User: What surface does this minibinder cover on FliE, the flagellar hook-basal body complex protein from Bacillota?

Target: MEIKTIGAENLLSPWDKEVENTVKEGKRQFSEILNNALDNVNRLQLESDEYRNLLITGEIDNLHDVTIAQEKANIALQLTLSIRNKILEAYREIMRMQI

Starting binder: SKKEKKKKASKELDKADKEFGRILEDDDLSIEELREKNRKALQKQFDILVEKFGFSPEQAKEYLIDFVKATMEIVEKALSTPAFKKFLEEYLNQ

Co-folded model of the target and the binder:
């Protein structure tokens, strides 16, 4: 089968087009949720860097807040790596599907 | 009515997508549990696409492949930033 996408064949009928759009909308909603979660990971990393810089310059002396910010950034990174590994396993399950 | 059947099928697909998302967030799964949950969730999405949306089995499988690829691209983009690479190198050198 040389057909690369579902969309190329769905342009032949208004009903088929409506079905394709409905399915794509659900896919977009999931992707937006994931993007938002990963954007929060980047923000936590930047926050951790800012607290670290403030401690080094002596502008703050609350080591507890620096440690908390660093731990939040580490947890967010570990979750991102765990999500990647789970997506790889999902891909392997799709490839095992018999049709 | 066809509109009611389509709306109900769309809700079922949304529910299946959310179930897949919960699998991604669950840190307590063994690899055997992950594989079983993935198989069930992906089969459910496949069945909805074929039975409720009229996809051929090949079209449904291609949809699922595209969905997972798009999800992986989002994750790989986040992991490919210079900030993440620097953090990972520092973490590994501890």
């Amino acid at each position: 089968m040389e057909i690369k996408t579902i969309g190329a064949e769905n342009l032949l009928s208004p009903w088929d087009k409506e079905v394709e759009n409905t399915v794509k909308e659900g896919k977009r909603q999931f992707s937006e949720i994931l993007n938002n979660a990963l954007d929060n990971v980047n923000r936590l990393q930047l926050e951790s860097d800012e607290y670290r810089n403030l401690l080094i310059t002596g502008e703050i002396d609350n080591l507890h807040d620096v440690t908390i910010a660093q731990e939040k950034a580490n947890i967010a990174l570990q979750l991102t790596l765990s999500i990647r590994n789970k997506i790889l396993e999902a891909y392997r399950e799709i490839m095992r599907m018999q049709i | 009515s066809k509109k009611e059947k389509k709306k109900k099928a769309s809700k079922e697909l949304d529910k299946a997508d959310k179930e897949f998302g919960r699998i991604l967030e669950d840190d307590d799964l063994s690899i055997e549990e992950l594989r079983e949950k993935n198989r069930k969730a992906l089969q459910k999405q496949f069945d909805i696409l074929v039975e409720k949306f009229g996809f051929s089995p090949e079209q449904a499988k291609e949809y699922l492949i595209d969905f997972v690829k798009a999800t992986m691209e989002i994750v790989e983009k986040a992991l490919s930033t210079p900030a993440f690479k620097k953090f990972l190198e520092e973490y590994l050198n501890q």

Model: It covers largely hydrophobic helical faces, roughly target E18 to L38 and N74 to the tail at I99. The structures and binding outcomes described here all come from computation, and none is measured.

User: Take this binder as the template until a variant beats it. Does F20M with I74H hurt binding?

Model: Yes, it hurts predicted binding. In the template, binder F20 on helix 1 touches target F30 and A90, while binder I74 on helix 3 meets target S31, L34 and N35. The variant cannot be placed reliably, so its contacts are unknown and neither replacement can be singled out.

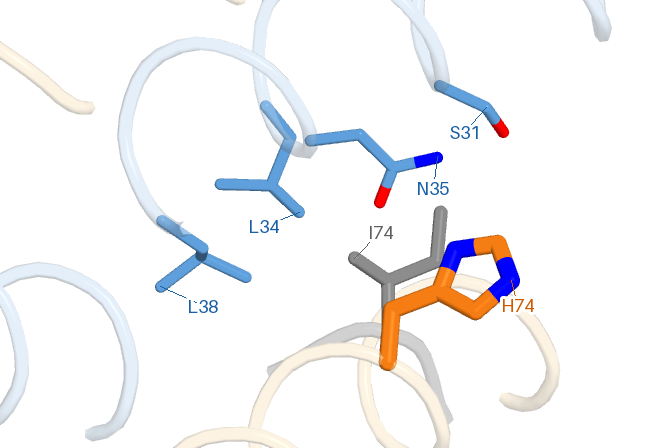
I74H beside target S31, L34, N35 and L38, with the old side chain gray, the new one orange and target residues blue. Only one of the repeated predictions is pictured each time, with dashes for its possible hydrogen bonds; some don't hold up in repeat predictions, and the text doesn't count them.

User: Does D17E with D27E sacrifice binding strength?

Model: No, predicted strength improves, and both enter the template. On helix 1, binder D17 only grazes target G26 and F30, whereas the longer E17 rests against F30. Binder loop residue 27 loses its salt bridge to target K86. The extra reach at 17 may help, but neither replacement is tested alone.

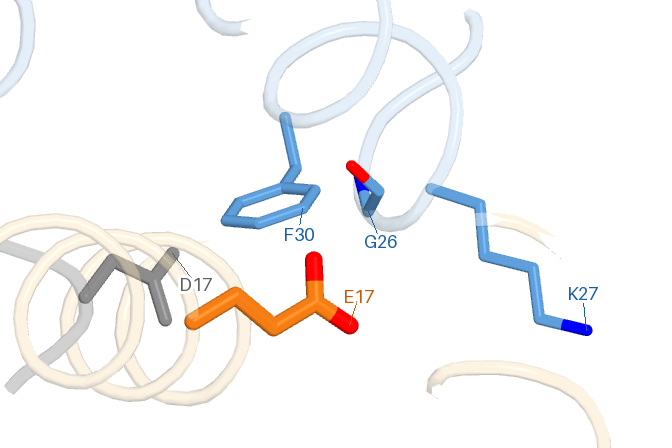
D17E beside target G26, K27 and F30.

User: I'm deciding whether to order E25I. Does it bind better or worse than the template?

Model: Neither, it is predicted to be about the same. Binder E25 on helix 1 hydrogen-bonds to target S13. Isoleucine gives that up and only brushes target I83 and K86, suggesting the bond is dispensable.

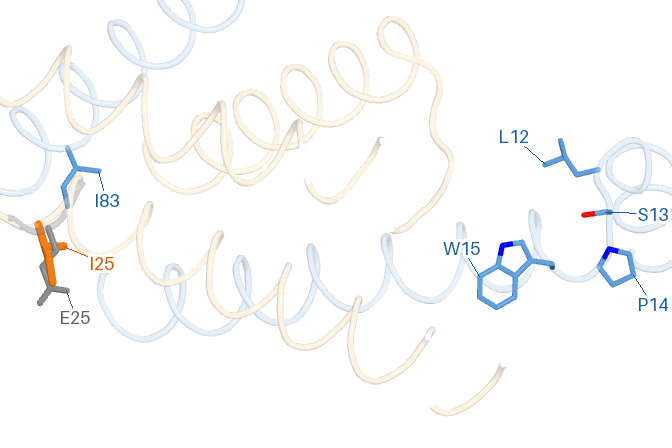
E25I with target S13, W15 and I83.

User: Does R39Y leave the target bound more firmly?

Model: No, just as firmly in the prediction. Binder R39 on helix 2 forms a salt bridge with target E93, and tyrosine lies against that same residue. Packing may substitute for the charge pair, or neither may matter much.

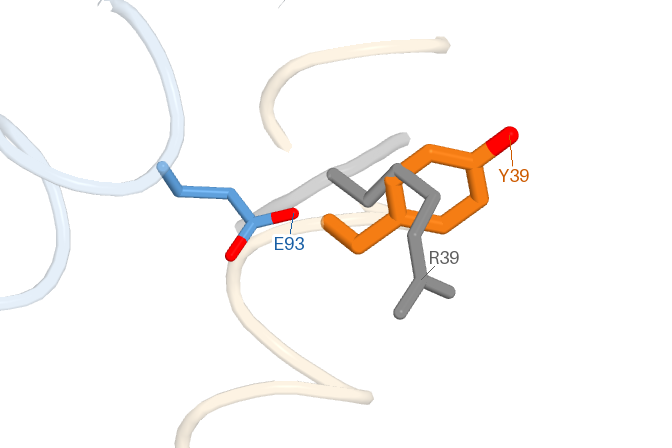
R39Y beside target E93.

User: Evaluate V68G: better binder, worse binder, or equivalent?

Model: A far worse binder, as modelled. Binder V68 on helix 3 nestles against target Y91 and I94, and with glycine no dependable bound arrangement emerges. Glycine removes the nonpolar side chain and tends to destabilize helices, so both effects probably contribute.

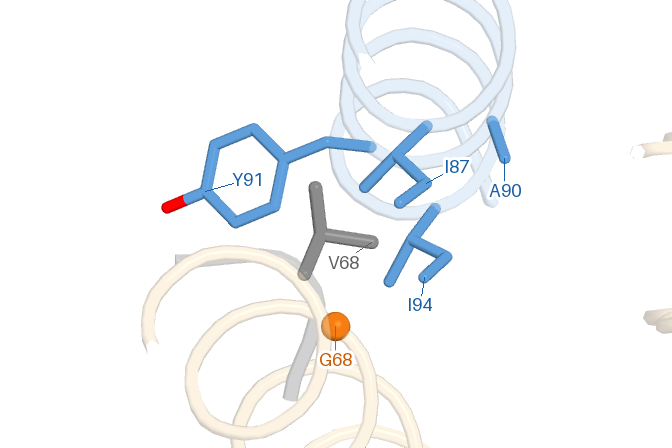
V68G among target I87, A90, Y91 and I94.

User: Does F87R compromise recognition of the target?

Model: No, predicted recognition improves, and the template takes R87. Binder F87 on helix 4 contacts target Q45 and A73. Arginine keeps the A73 contact and hydrogen-bonds to target Q45, S48 and N74, despite the nearby positive charge of target R52. This polar patch may be a poor home for an aromatic ring.

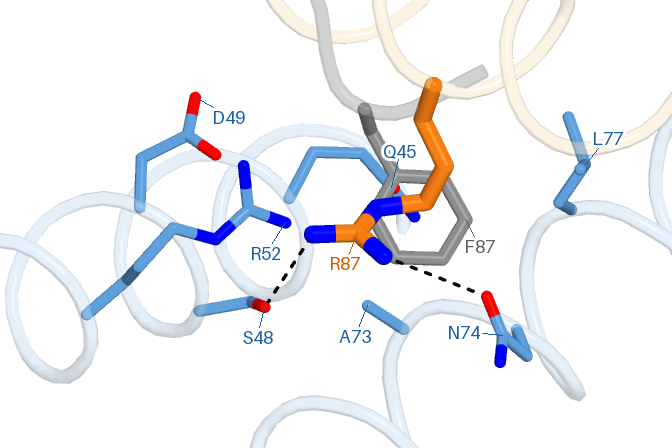
F87R among target Q45, S48, R52, A73 and N74.

User: Does F55M hurt binding?

Model: No, computed binding is essentially unchanged. Binder F55, in the loop before helix 3, touches target V23. Methionine preserves that nonpolar contact and also reaches target W15, without evident benefit.

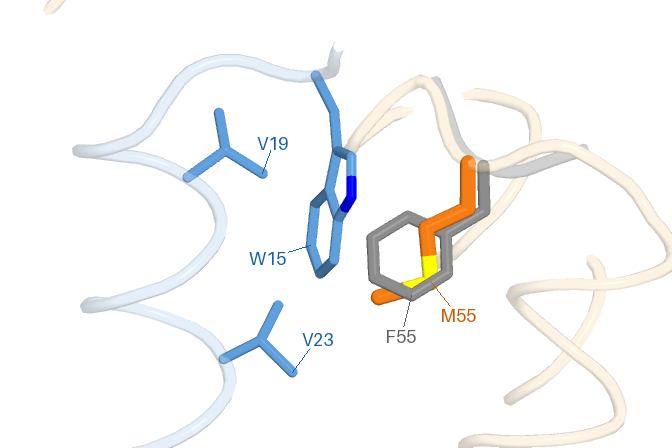
F55M beside target W15, V19 and V23.

User: Does L88M with Y91L sacrifice strength?

Model: No, predicted strength is preserved. Both binder positions on helix 4 lean on target L77 before and after, so this spot seems to accept different hydrophobic shapes.

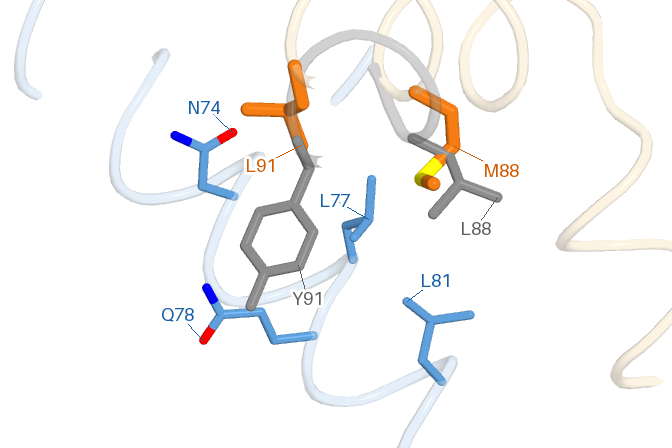
L88M and Y91L near target N74, L77, Q78 and L81.

User: Would F67Y bind better or worse than the template?

Model: Worse; predicted binding drops. Binder F67 on helix 3 sits against target F30. Tyrosine keeps that contact and adds target K27, while binder F53 loses target T22. The hydroxyl may be costly to bury, though the contacts alone don't explain the drop.

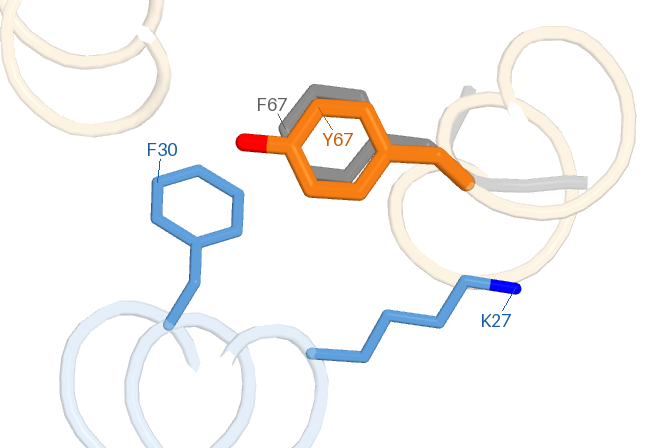
F67Y beside target K27 and F30.

User: I'm curious whether I65W with F84I holds the target more firmly.

Model: No, the modelled hold is just as firm. On helix 3, binder I65 touches target I94, and tryptophan extends to target Y91 and M95 too. On helix 4, binder I84 retains target V41, Q45 and L77 but lacks the phenylalanine's contact with T80. The changes could offset each other or both be neutral.

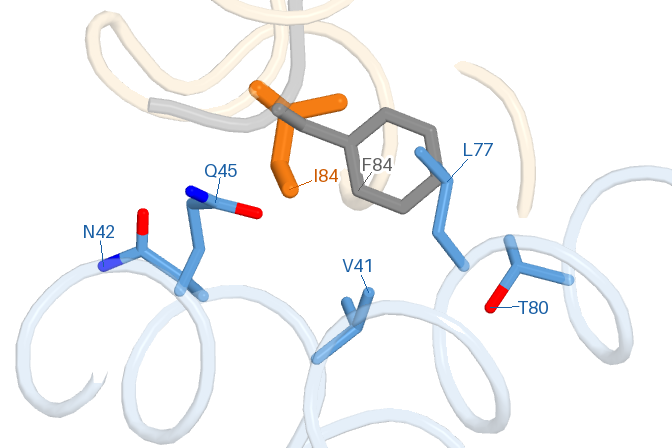
F84I among target V41, Q45, L77 and T80.

User: Evaluate I74R with V75Y: better, worse, or equivalent?

Model: Far worse, by prediction. Arginine at binder 74 keeps target S31 and N35 but loses the hydrophobic target L34. Next door, binder V75 fits against target L38, R84 and I87; tyrosine adds target I83 and T80, hydrogen-bonding to the latter's backbone. Charge and bulk may disrupt a close fit despite the added contacts, but their effects can't be separated.

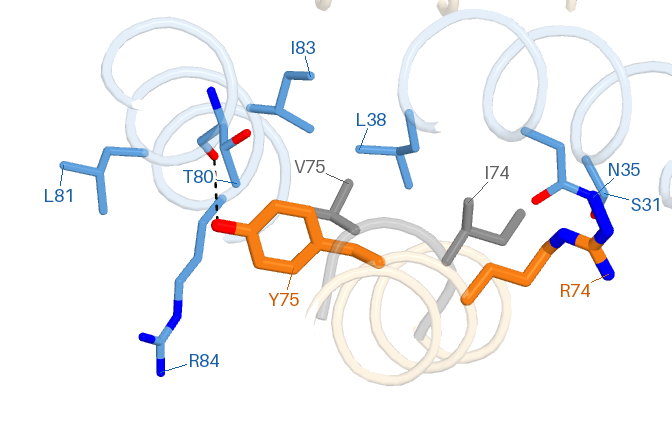
V75Y and I74R among target S31, N35, L38, T80, I83 and R84.

User: Does R35A with T71A compromise recognition?

Model: No, predicted recognition is unaffected. Binder R35 on helix 2 gives up a salt bridge to target E89, but also a possible repulsion from target R96. Binder T71 on helix 3 contacts target F30, L34 and I87, which alanine hardly reaches. The pair of side chains appears expendable.

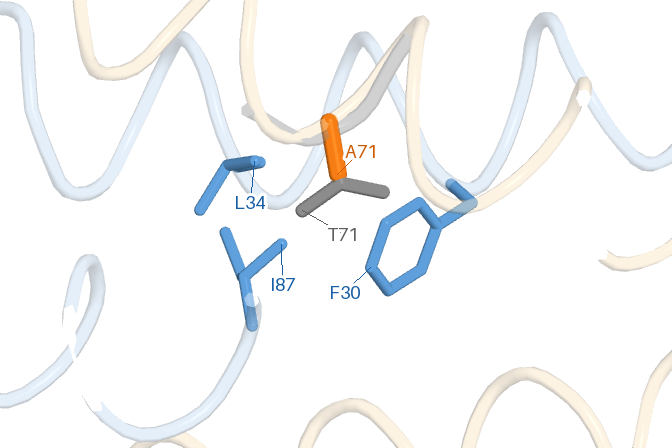
T71A beside target F30, L34 and I87.

User: Does K2E hurt binding?

Model: No, expected binding is essentially unchanged. Binder K2, at the start of helix 1, lies against target W15, while glutamate finds no lasting partner. That contact probably contributes little.

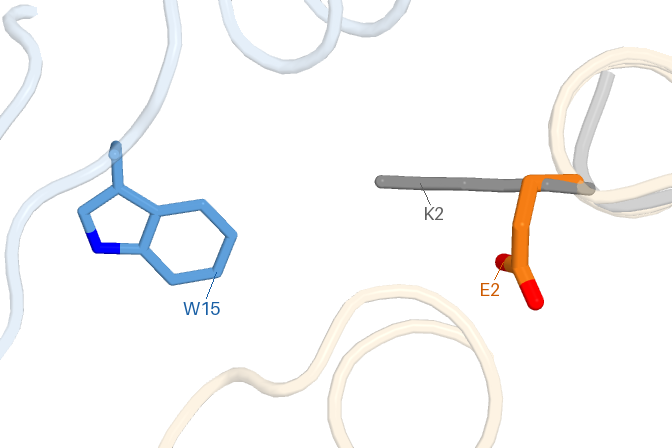
K2E near target W15.

User: Does R87G sacrifice strength?

Model: No, computed strength is preserved. Glycine loses binder R87's hydrogen bonds to target Q45, S48 and N74, and merely skims target Q45 and L77. The earlier gain may therefore owe more to removing phenylalanine than to those bonds. The template keeps R87.

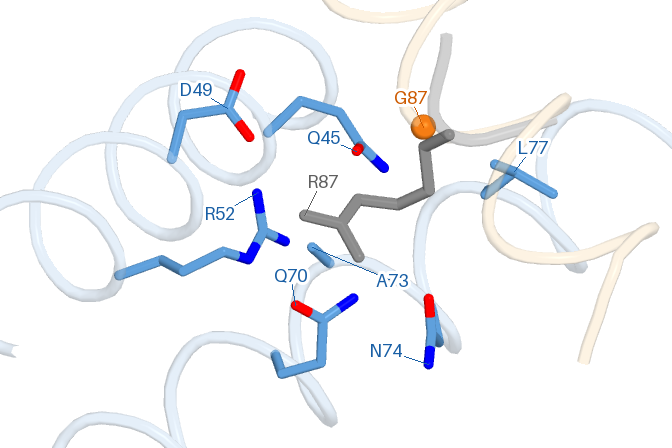
R87G among target Q45, R52, A73, N74 and L77.

User: If I order L34A with F67I, should I expect better or worse binding?

Model: Worse; predicted binding falls. Binder L34 on helix 2 touches target K86 and E89, and alanine keeps only K86. Isoleucine at binder 67 still meets target F30 and adds K27, but has no aromatic ring. Poorer packing at either site could be responsible.

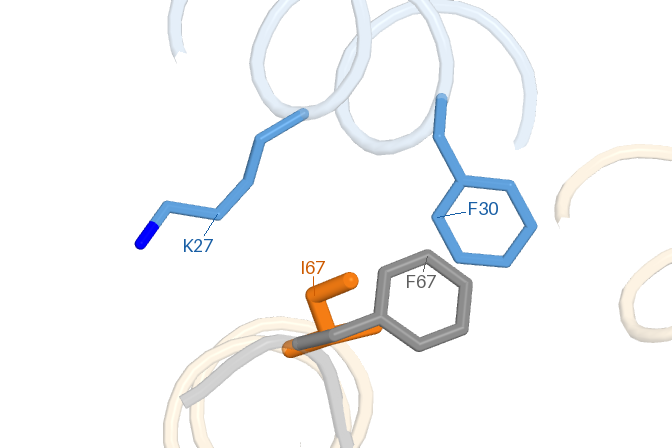
F67I beside target K27 and F30.

User: Does R87K leave the target bound more firmly?

Model: No, less firmly in the prediction. Lysine keeps arginine's hydrogen bond to target N74 but loses those to target Q45 and S48. Since glycine drops these bonds without penalty, the contacts don't explain this result.

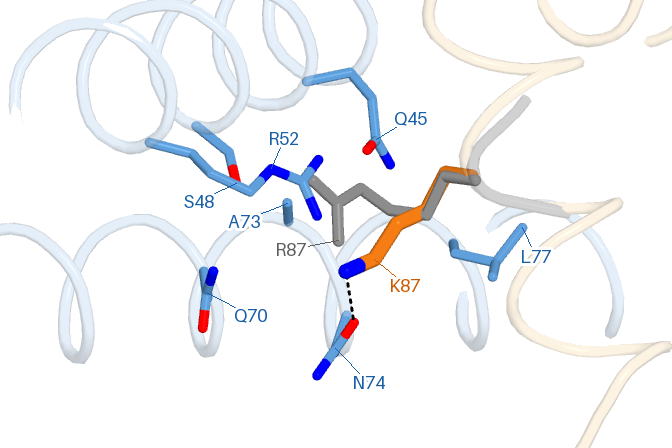
R87K among target Q45, S48, R52 and N74.

User: Evaluate K6N with A78N: better, worse, or equivalent?

Model: Equivalent, as modelled. Binder K6 on helix 1 touches target W15 and forms a salt bridge and a backbone hydrogen bond with target E18. Asparagine makes only glancing contact with target E18, V19 and T22. On helix 3, binder residue 78 meets target L38 either way. The salt bridge looks unnecessary.

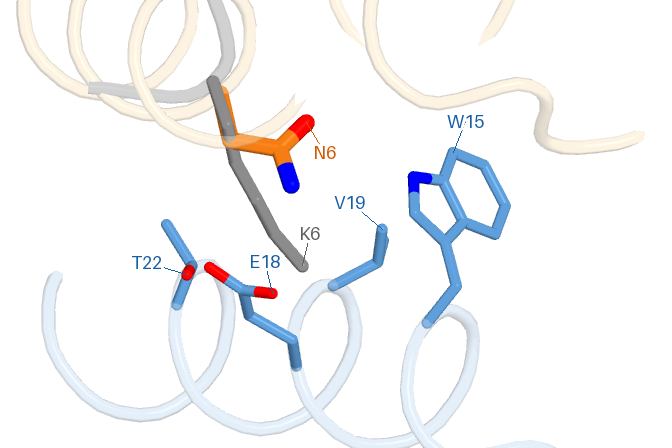
K6N near target W15, E18, V19 and T22.

User: Does K6L compromise recognition?

Model: No, predicted recognition improves, and L6 joins the template. Leucine gives up lysine's polar bonds to target E18, stays against target W15 and E18, and adds V19 and T22. A helix-friendly hydrophobic side chain probably covers this partly nonpolar patch better than lysine or asparagine does.

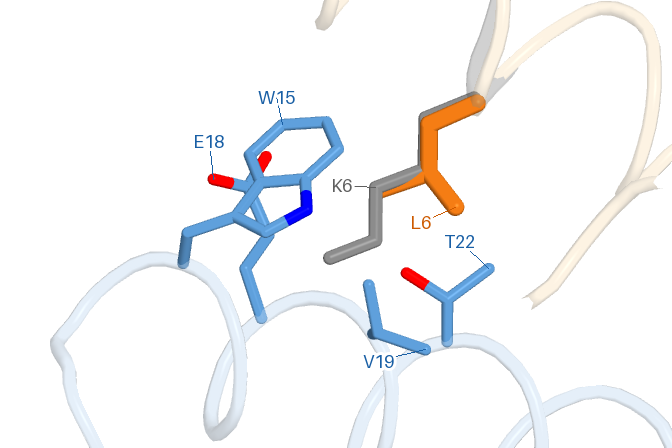
K6L near target W15, E18, V19 and T22.

User: Which design ranks best overall?

Model: The one carrying K6L, D17E, D27E and F87R, which has a confidently modelled interface and is predicted to bind far better than the start.

Its sequence: SKKEKLKKASKELDKAEKEFGRILEDEDLSIEELREKNRKALQKQFDILVEKFGFSPEQAKEYLIDFVKATMEIVEKALSTPAFKKRLEEYLNQ

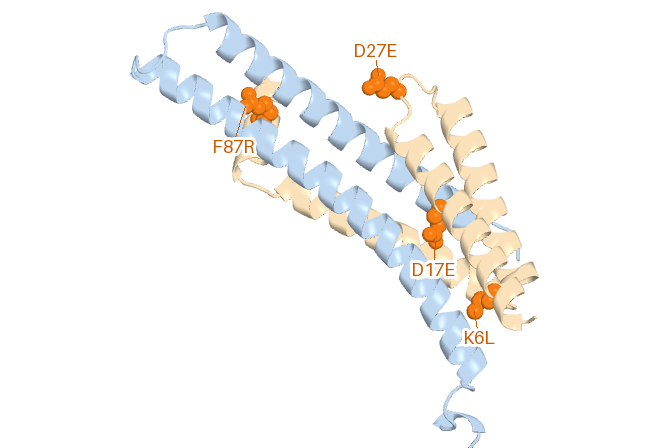
The whole final complex, with the target pale blue, the binder pale orange and side chains that differ from the start as orange spheres.

User: What does this target want from a binder?

Model: The predictions favor a closely fitted nonpolar face on binder helix 3: phenylalanine at 67 against target F30, valine at 68 against target Y91 and I94, and branched aliphatic residues at 74 and 75 against target L34, L38 and I87. The evidence for 74 and 75 comes only from paired replacements. Binder L24, L42, F46 and L64 extend the hydrophobic surface, though no variant tests them.

Around that core, they favor leucine at binder 6 and glutamates at 17 and 27, taken together. At binder 87, arginine ranks above phenylalanine and lysine, yet glycine does about as well. Binder 2, 25, 39 and 55 tolerate the replacements tried.

They disfavor glycine at binder 68, tyrosine at 67, and the pairs F20M with I74H, I74R with V75Y, and L34A with F67I. Against this target, preserving the hydrophobic fit appears to matter more for predicted binding than adding contacts or keeping every salt bridge.